# Nanobody substitutions against a Lacihabitans LytTR family protein

The target was a LytTR family DNA-binding domain-containing protein from Lacihabitans.

Target sequence: MKQPKILLETQPEMIRHLRADSNYTILFLTDGKRLISGYSLNVFQKLFDDQEFLRINRSNIVHKTFIAEIKLSKSVDSIRLLNNTEIQIPRRRRVEVLEAFSNY

Starting nanobody, numbered sequentially along the chain: EVQLVESGGGLVQAGGSLRLSCAASGSTVSGRAMGWYRQAPGKQRVVVASITSSGITDYSNSVKGRFTISRDNAKNTVYLQMNSLKPEDTAVYYCWLRDKNGKKYWGQGTQVTVSS

Computed backbone of the complex, before any changes:
């Protein structure tokens, strides 16, 4: 399995969230910096520890420690990160995402 | 069994400071993801400060620059230093810890009241 070069220089715990953008993955760091990788989100998902990172939808992976709240409603479920970024939770992933985050 | 006990809350005037403590037993604080969330009356819980297993911190925009999360491994305790307090910071504050298996624990909370 090829390892993205970006992870040789960046600790995964510095990454607040990752977003797929066309052929690239954008990594949003906790210090406000943005990094761009040519590897797909799926590559990062396979490399990351699922106790620390959570795939929310097709385009987004978040670091669970930086989730501020999960908003549930009849029409839309979403995650809000500490920096106020909001990411929608697909209906079919609602239970899985809640179980991976809620932990009781 | 993991237990977390928050302390250090109280009544303080706006502009003041408080230091919250979260003493852990049944688990170390070293190497654990931890954080603080708060719940104001009639509001949903929101995380305001987090620290990762390796020590990387993050804060909500409403507290960034005013609050600092830290841990003392020797005392098995996590702190939240709260400076420049505002009435909007009034809430019950809870610490949380995620163990090595991903299970999350939290304490009973400590009340912080900021008067104008």
């Amino acid at each position: 399995m090829k390892q993205p070069k970006i992870l040789l220089e960046t600790q995964p715990e510095m990454i607040r969230h990752l977003r797929a953008d066309s052929n690239y993955t954008i990594l949003f760091l906790t210090d406000g910096k943005r990094l761009i990788s040519g590897y797909s989100l799926n590559v990062f998902q396979k490399l990351f520890d699922d106790q620390e990172f959570l795939r929310i939808n097709r385009s987004n992976i978040v670091h669970k420690t930086f989730i501020a709240e999960i908003k549930l409603s009849k029409s839309v479920d979403s995650i809000r990160l500490l920096n106020n970024t909001e990411i929608q939770i697909p209906r079919r992933r609602r239970v899985e995402v809640l179980e991976a985050f809620s932990n009781y | 069994e993991v237990q977390l006990v928050e302390s250090g809350g109280g009544l303080v005037q706006a502009g003041g400071s408080l230091r919250l403590s979260c003493a852990a037993s049944g688990s170390t604080v070293s190497g654990r993801a931890m954080g603080w969330y708060r719940q104001a009356p009639g509001k949903q819980r929101v995380v305001v400060a987090s620290i990762t297993s390796s020590g990387i911190t993050d804060y909500s925009n409403s507290v960034k620059g005013r609050f600092t999360i830290s841990r003392d491994n020797a005392k098995n305790t996590v702190y939240l230093q709260m400076n420049s307090l505002k009435p909007e910071d009034t809430a019950v504050y809870y610490c949380w810890l995620r163990d090595k298996n991903g299970k999350k624990y939290w304490g009973q909370g400590t009340q912080v009241t900021v008067s104008s």

All structures and binding effects here were predicted by computer, and none was measured.

## D58→V and R98→P

With D58→V and R98→P, the first mutant scored far below the starting design and had no reliable pose. In CDR2, D58 had formed a salt bridge with target R16 and packed against target F66 and L82. In CDR3, R98 had hydrogen-bonded to target T65. Neither replacement can make those polar contacts, so either could have been responsible.

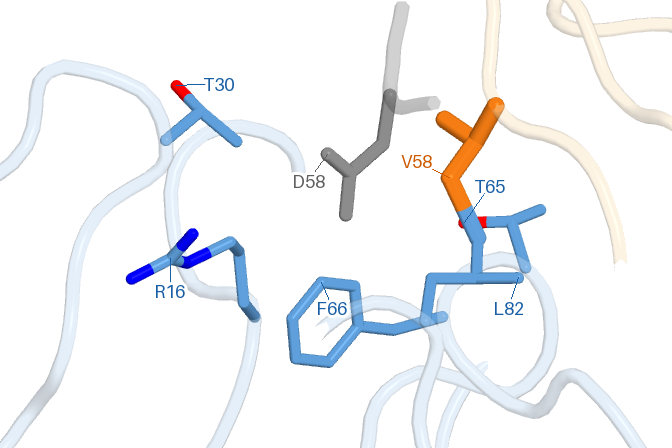
D58→V near target R16, F66 and L82, with the old side chain gray, the new one orange and target residues blue. The close-ups each come from a single predicted structure, whose polar contacts are dashed; only those that persist from model to model count as bonds in the text.

## T52→F and S53→V

Pairing T52→F with S53→V in CDR2 gave a mutant far below the running best, still the starting design. Both original hydroxyls had hydrogen-bonded to target E13, and S53 also reached target E52. Putting hydrophobic groups beside these carboxylates may explain why no convincing complex emerged.

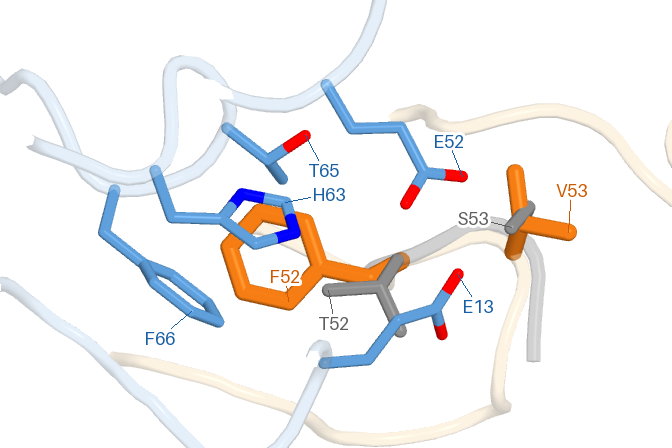
T52→F and S53→V overlaid on the earlier pose, with target E13, E52, T65 and F66.

## I56→S

I56→S alone scored far below the running best, leaving the binding mode uncertain. This CDR2 isoleucine had rested against target E13, M14 and T30. Serine is small and polar, and probably could not supply that nonpolar packing.

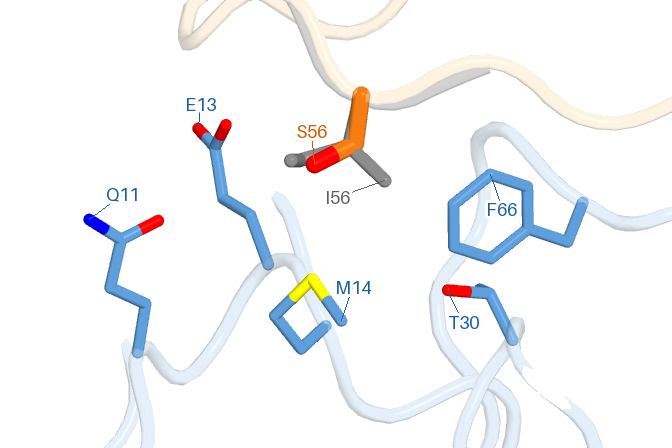
I56→S overlaid on the earlier pose, with target E13, M14 and T30.

## M34→D and S50→F

The mutant carrying M34→D and S50→F fell far below the running best and could not be placed reliably. Binder S50 had hydrogen-bonded to the backbone of target T65, which binder M34 only grazed. Phenylalanine removes that hydroxyl and adds bulk, while aspartate puts a charge where nanobodies usually bury a hydrophobic residue. Either could have hurt.

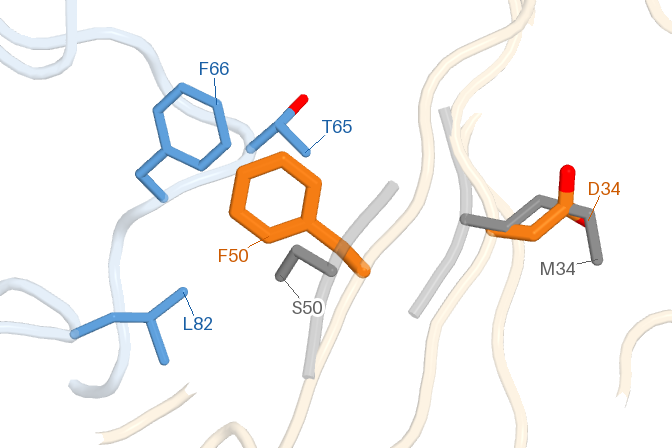
M34→D and S50→F overlaid on the earlier pose, with target T65, F66 and L82.

## Y59→W and K100→Q

Y59→W with K100→Q also scored far below the running best, with no dependable pose. Binder Y59 had only brushed target L82, and binder K100 was similarly marginal at target Q51. Such light contacts do not explain the drop.

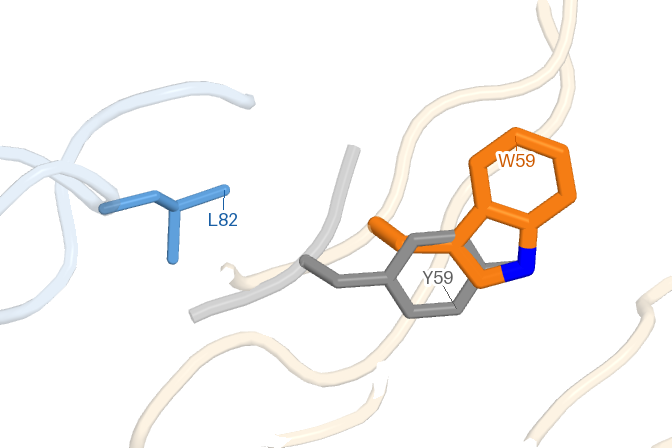
Y59→W beside target L82.

## I56→T and K104→T

Combining I56→T and K104→T put the mutant far below the running best, its placement unresolved. Binder K104 had made only glancing contact with the target's C-terminal end, around F101. Threonine at binder position 56 brought a hydroxyl to the patch by target M14, possibly repeating the problem with serine, although this pair did not isolate it.

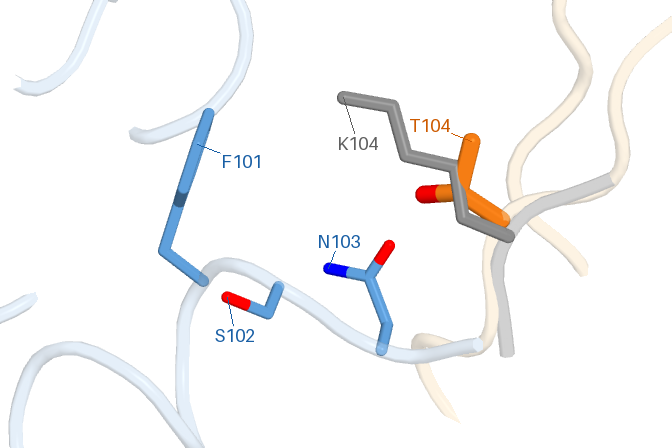
K104→T overlaid on the earlier pose, with target F101, S102 and N103.

## G55→P

The single substitution G55→P scored far below the running best and yielded no trustworthy complex. Binder G55 had no consistent target contact to lose. Proline restricts the backbone severely, so it may have distorted the CDR2 turn that presents the neighboring residues.

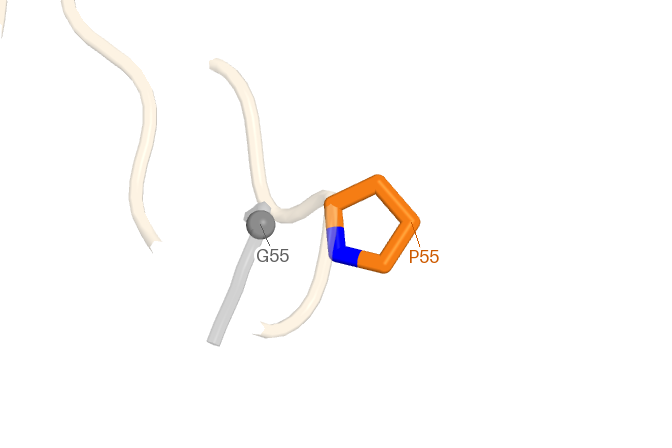
G55→P overlaid on the earlier pose, with no target residue close enough to draw.

## T52→F and G55→H

T52→F together with G55→H landed far below the running best, again without a settled pose. Besides its hydrogen bond, binder T52 had fitted against target E13, T65 and F66. Both mutants with phenylalanine here fared badly, suggesting that the ring was too large, but each carried a second substitution.

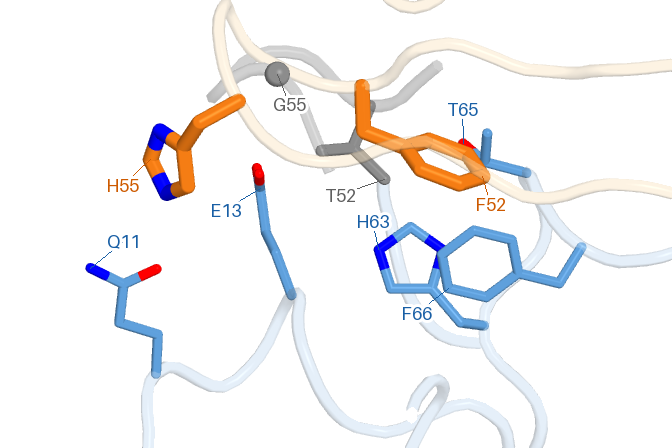
T52→F and G55→H overlaid on the earlier pose, with target E13, H63, T65 and F66.

## S50→T and T52→S

The S50→T, T52→S mutant scored far below the running best, and its position on the target was unclear. Both hydroxyls survived, with a methyl group added at one site and removed from the other. The fit around target T65 may have been sensitive to shape as well as hydrogen bonding.

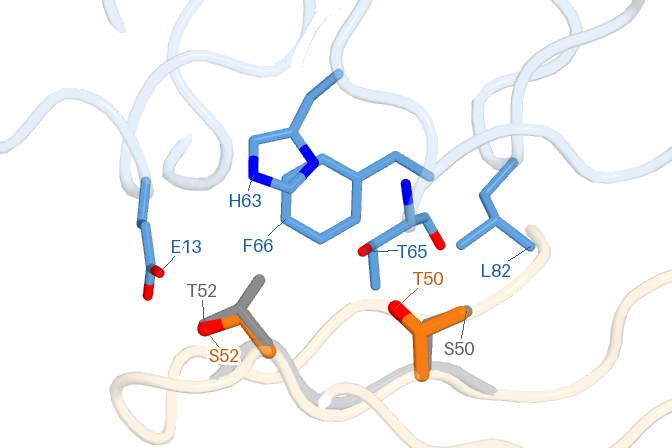
S50→T and T52→S overlaid on the earlier pose, with target E13, T65 and F66.

## D58→Y

On its own, D58→Y dropped the design far below the running best, with no credible pose. Tyrosine could in principle pack against target F66 and L82, but it cannot form a salt bridge with target R16. The lost charge, the added bulk or both probably mattered.

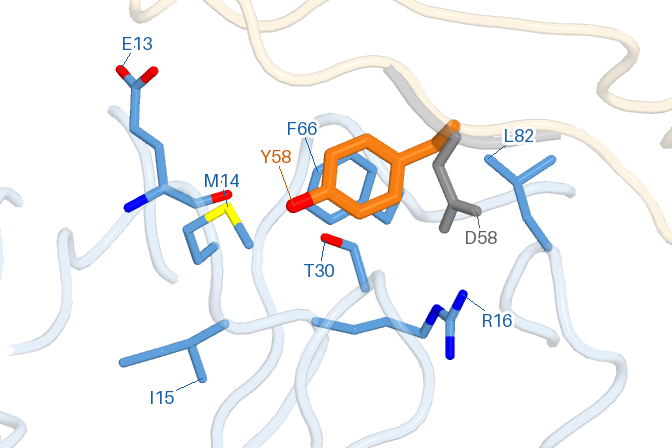
D58→Y overlaid on the earlier pose, with target R16, F66 and L82.

## S54→D and D58→E

S54→D plus D58→E scored far below the running best and left the pose in doubt. Binder S54 had hydrogen-bonded to target E13 through its backbone and side chain, and aspartate there would be expected to repel that glutamate. Binder E58 kept the charge suited to target R16, but its extra length may have spoiled the geometry.

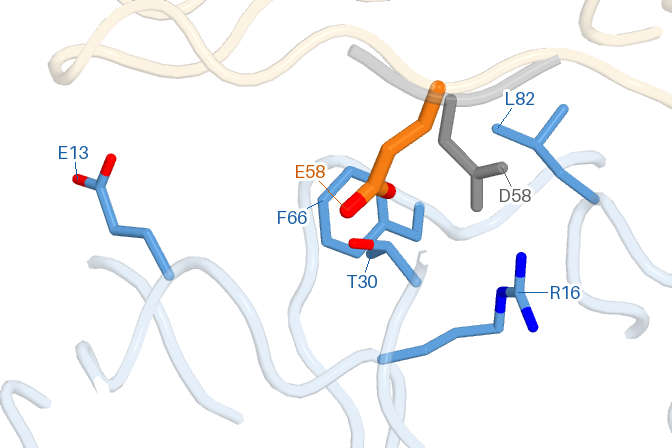
D58→E overlaid on the earlier pose, with target R16, F66 and L82.

## I51→V and S54→G

With I51→V and S54→G, the mutant scored above the starting design and became the running best. Binder V51 only skimmed target T65, as isoleucine had. Binder G54 kept the backbone hydrogen bond to target E13 but gave up the side-chain one, and binder I56 lost its packing against target T30. These contacts do not explain the gain, though glycine may have eased the turn.

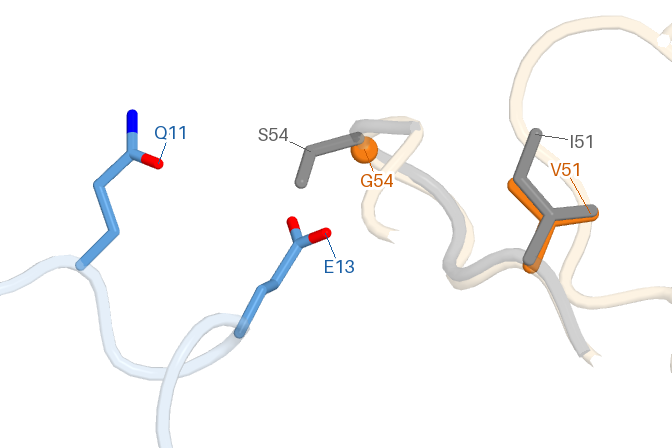
I51→V and S54→G, with target Q11 and E13.

## G55→N and I56→V

Adding G55→N and I56→V left the score about level with the running best, so neither was kept. Binder V56 packed against target E13 and M14 just as isoleucine did, which suggested that a smaller nonpolar group was enough. Binder N55 made no lasting contact, where glycine had grazed target E13. Elsewhere, binder R98 picked up a hydrogen bond to target T65, while binder T52 stopped packing against target E13.

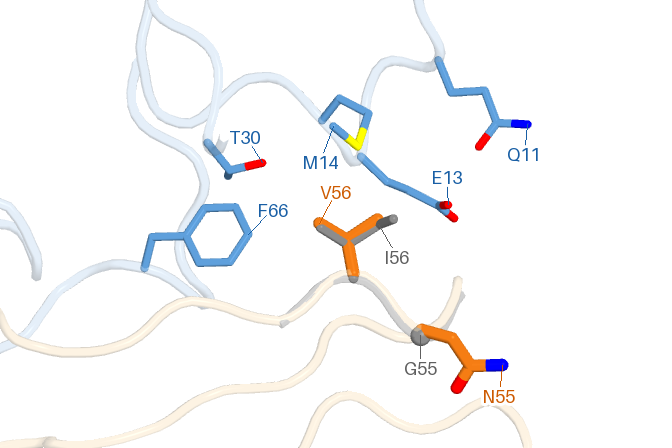
G55→N and I56→V, with target E13, M14 and T30.

## K104→Y

K104→Y in CDR3 scored above the running best and was carried forward. The lysine had hardly reached target F101, S102 and N103, whereas tyrosine packed against target F101, probably a better partner for an aromatic ring. Binder R98 also gained a salt bridge with target E52 and a hydrogen bond to the backbone of target Q51, and binder I56 met target T30 again. Some of the benefit may therefore have been indirect.

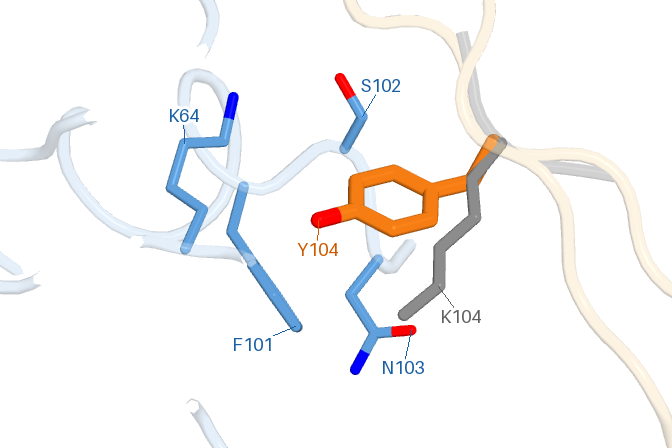
K104→Y with target F101, S102 and N103.

## T52→N and S53→R

The mutant with T52→N and S53→R scored above the running best and replaced it. Binder N52 kept threonine's packing, hydrogen-bonded to the backbone of target E13, and added packing and a hydrogen bond with target H63. Binder S53 had by then only brushed target E13, but arginine formed salt bridges with target D49 and E52.

Binder G54 lost its hydrogen bond to target E13, while binder V46 and I56 gained packing against target A68 and F66, respectively. The amide's polar contacts and the complementary charge could both have helped, and neither was tested alone.

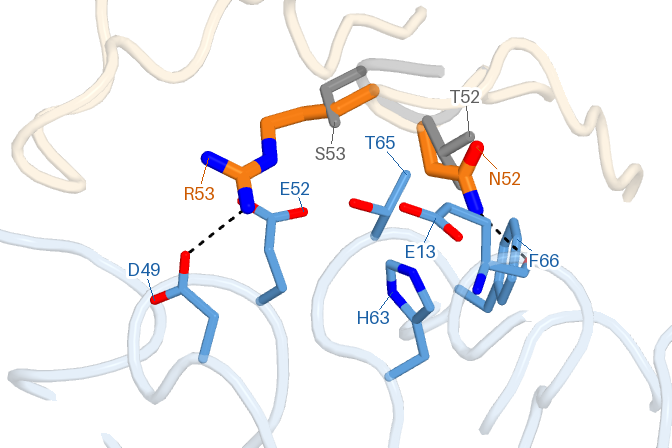
T52→N and S53→R with target E13, D49, E52 and H63.

## R53→Y and R98→K

R53→Y combined with R98→K scored far below the running best, without a reliable pose. Tyrosine removed the charge facing target D49 and E52. Binder R98, despite lying near the like-charged target K64, had bonded to target E52, T65 and the Q51 backbone. Lysine keeps the charge but may not span those partners as arginine's guanidinium did.

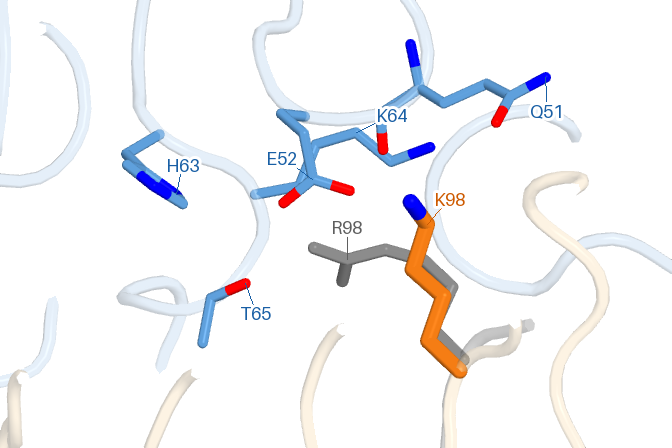
R98→K overlaid on the earlier pose, with target Q51, E52, K64 and T65.

## I56→V and N101→T

I56→V with N101→T roughly matched the running best and was not adopted. Binder V56 retained isoleucine's packing against target E13, M14, T30 and F66, again suggesting that valine sufficed. Binder T101, like the asparagine before it, only grazed target Q51. Binder V46 lost its packing against target A68.

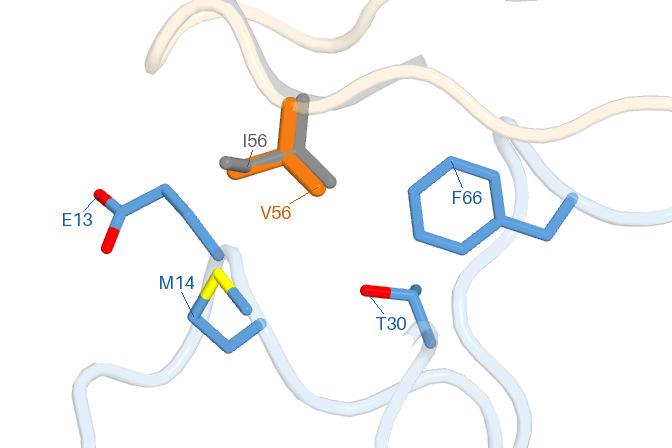
I56→V with target E13, M14, T30 and F66.

## The final design

The overall best carried I51→V, T52→N, S53→R, S54→G and K104→Y. It scored far above the starting design, and its interface was predicted with confidence.

Final nanobody: EVQLVESGGGLVQAGGSLRLSCAASGSTVSGRAMGWYRQAPGKQRVVVASVNRGGITDYSNSVKGRFTISRDNAKNTVYLQMNSLKPEDTAVYYCWLRDKNGKYYWGQGTQVTVSS

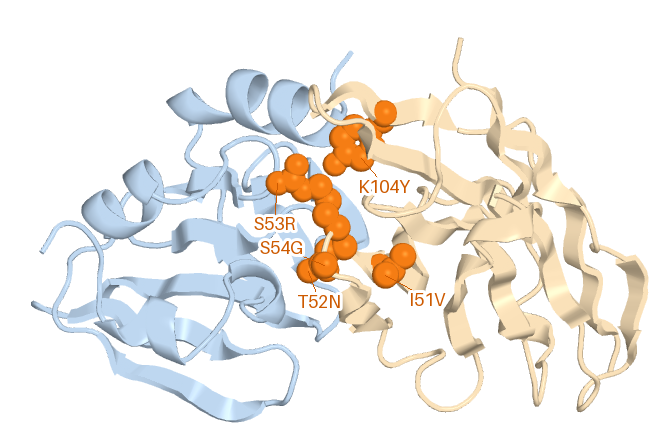
The final complex, with the target pale blue, the nanobody pale orange and the side chains that differ from the start as orange spheres.

## What this target wants from a binder

The predictions favored a closely fitted CDR2. That meant serine at binder position 50 against target T65, asparagine at 52 between target E13 and H63, isoleucine or valine at 56 by target M14 and F66, and aspartate at 58 facing target R16. They also favored arginines at binder positions 53 and 98 for the acidic patch around target E52, and tyrosine at 104 against target F101.

Binder V47 made a backbone hydrogen bond with target A68, and binder W96 packed against target T65. Both contacts were present at the start and the end, but neither residue was varied.

The clearest things to avoid, each predicted from a single substitution, were proline at binder position 55, serine at 56 and tyrosine at 58. Paired substitutions gave weaker evidence against aromatic rings at 50, 52 and 53, an acid at 54, and replacing R98. Even mutants with conservative changes such as S50→T, D58→E or R98→K scored far below the running best, so side-chain shape and reach probably mattered alongside charge.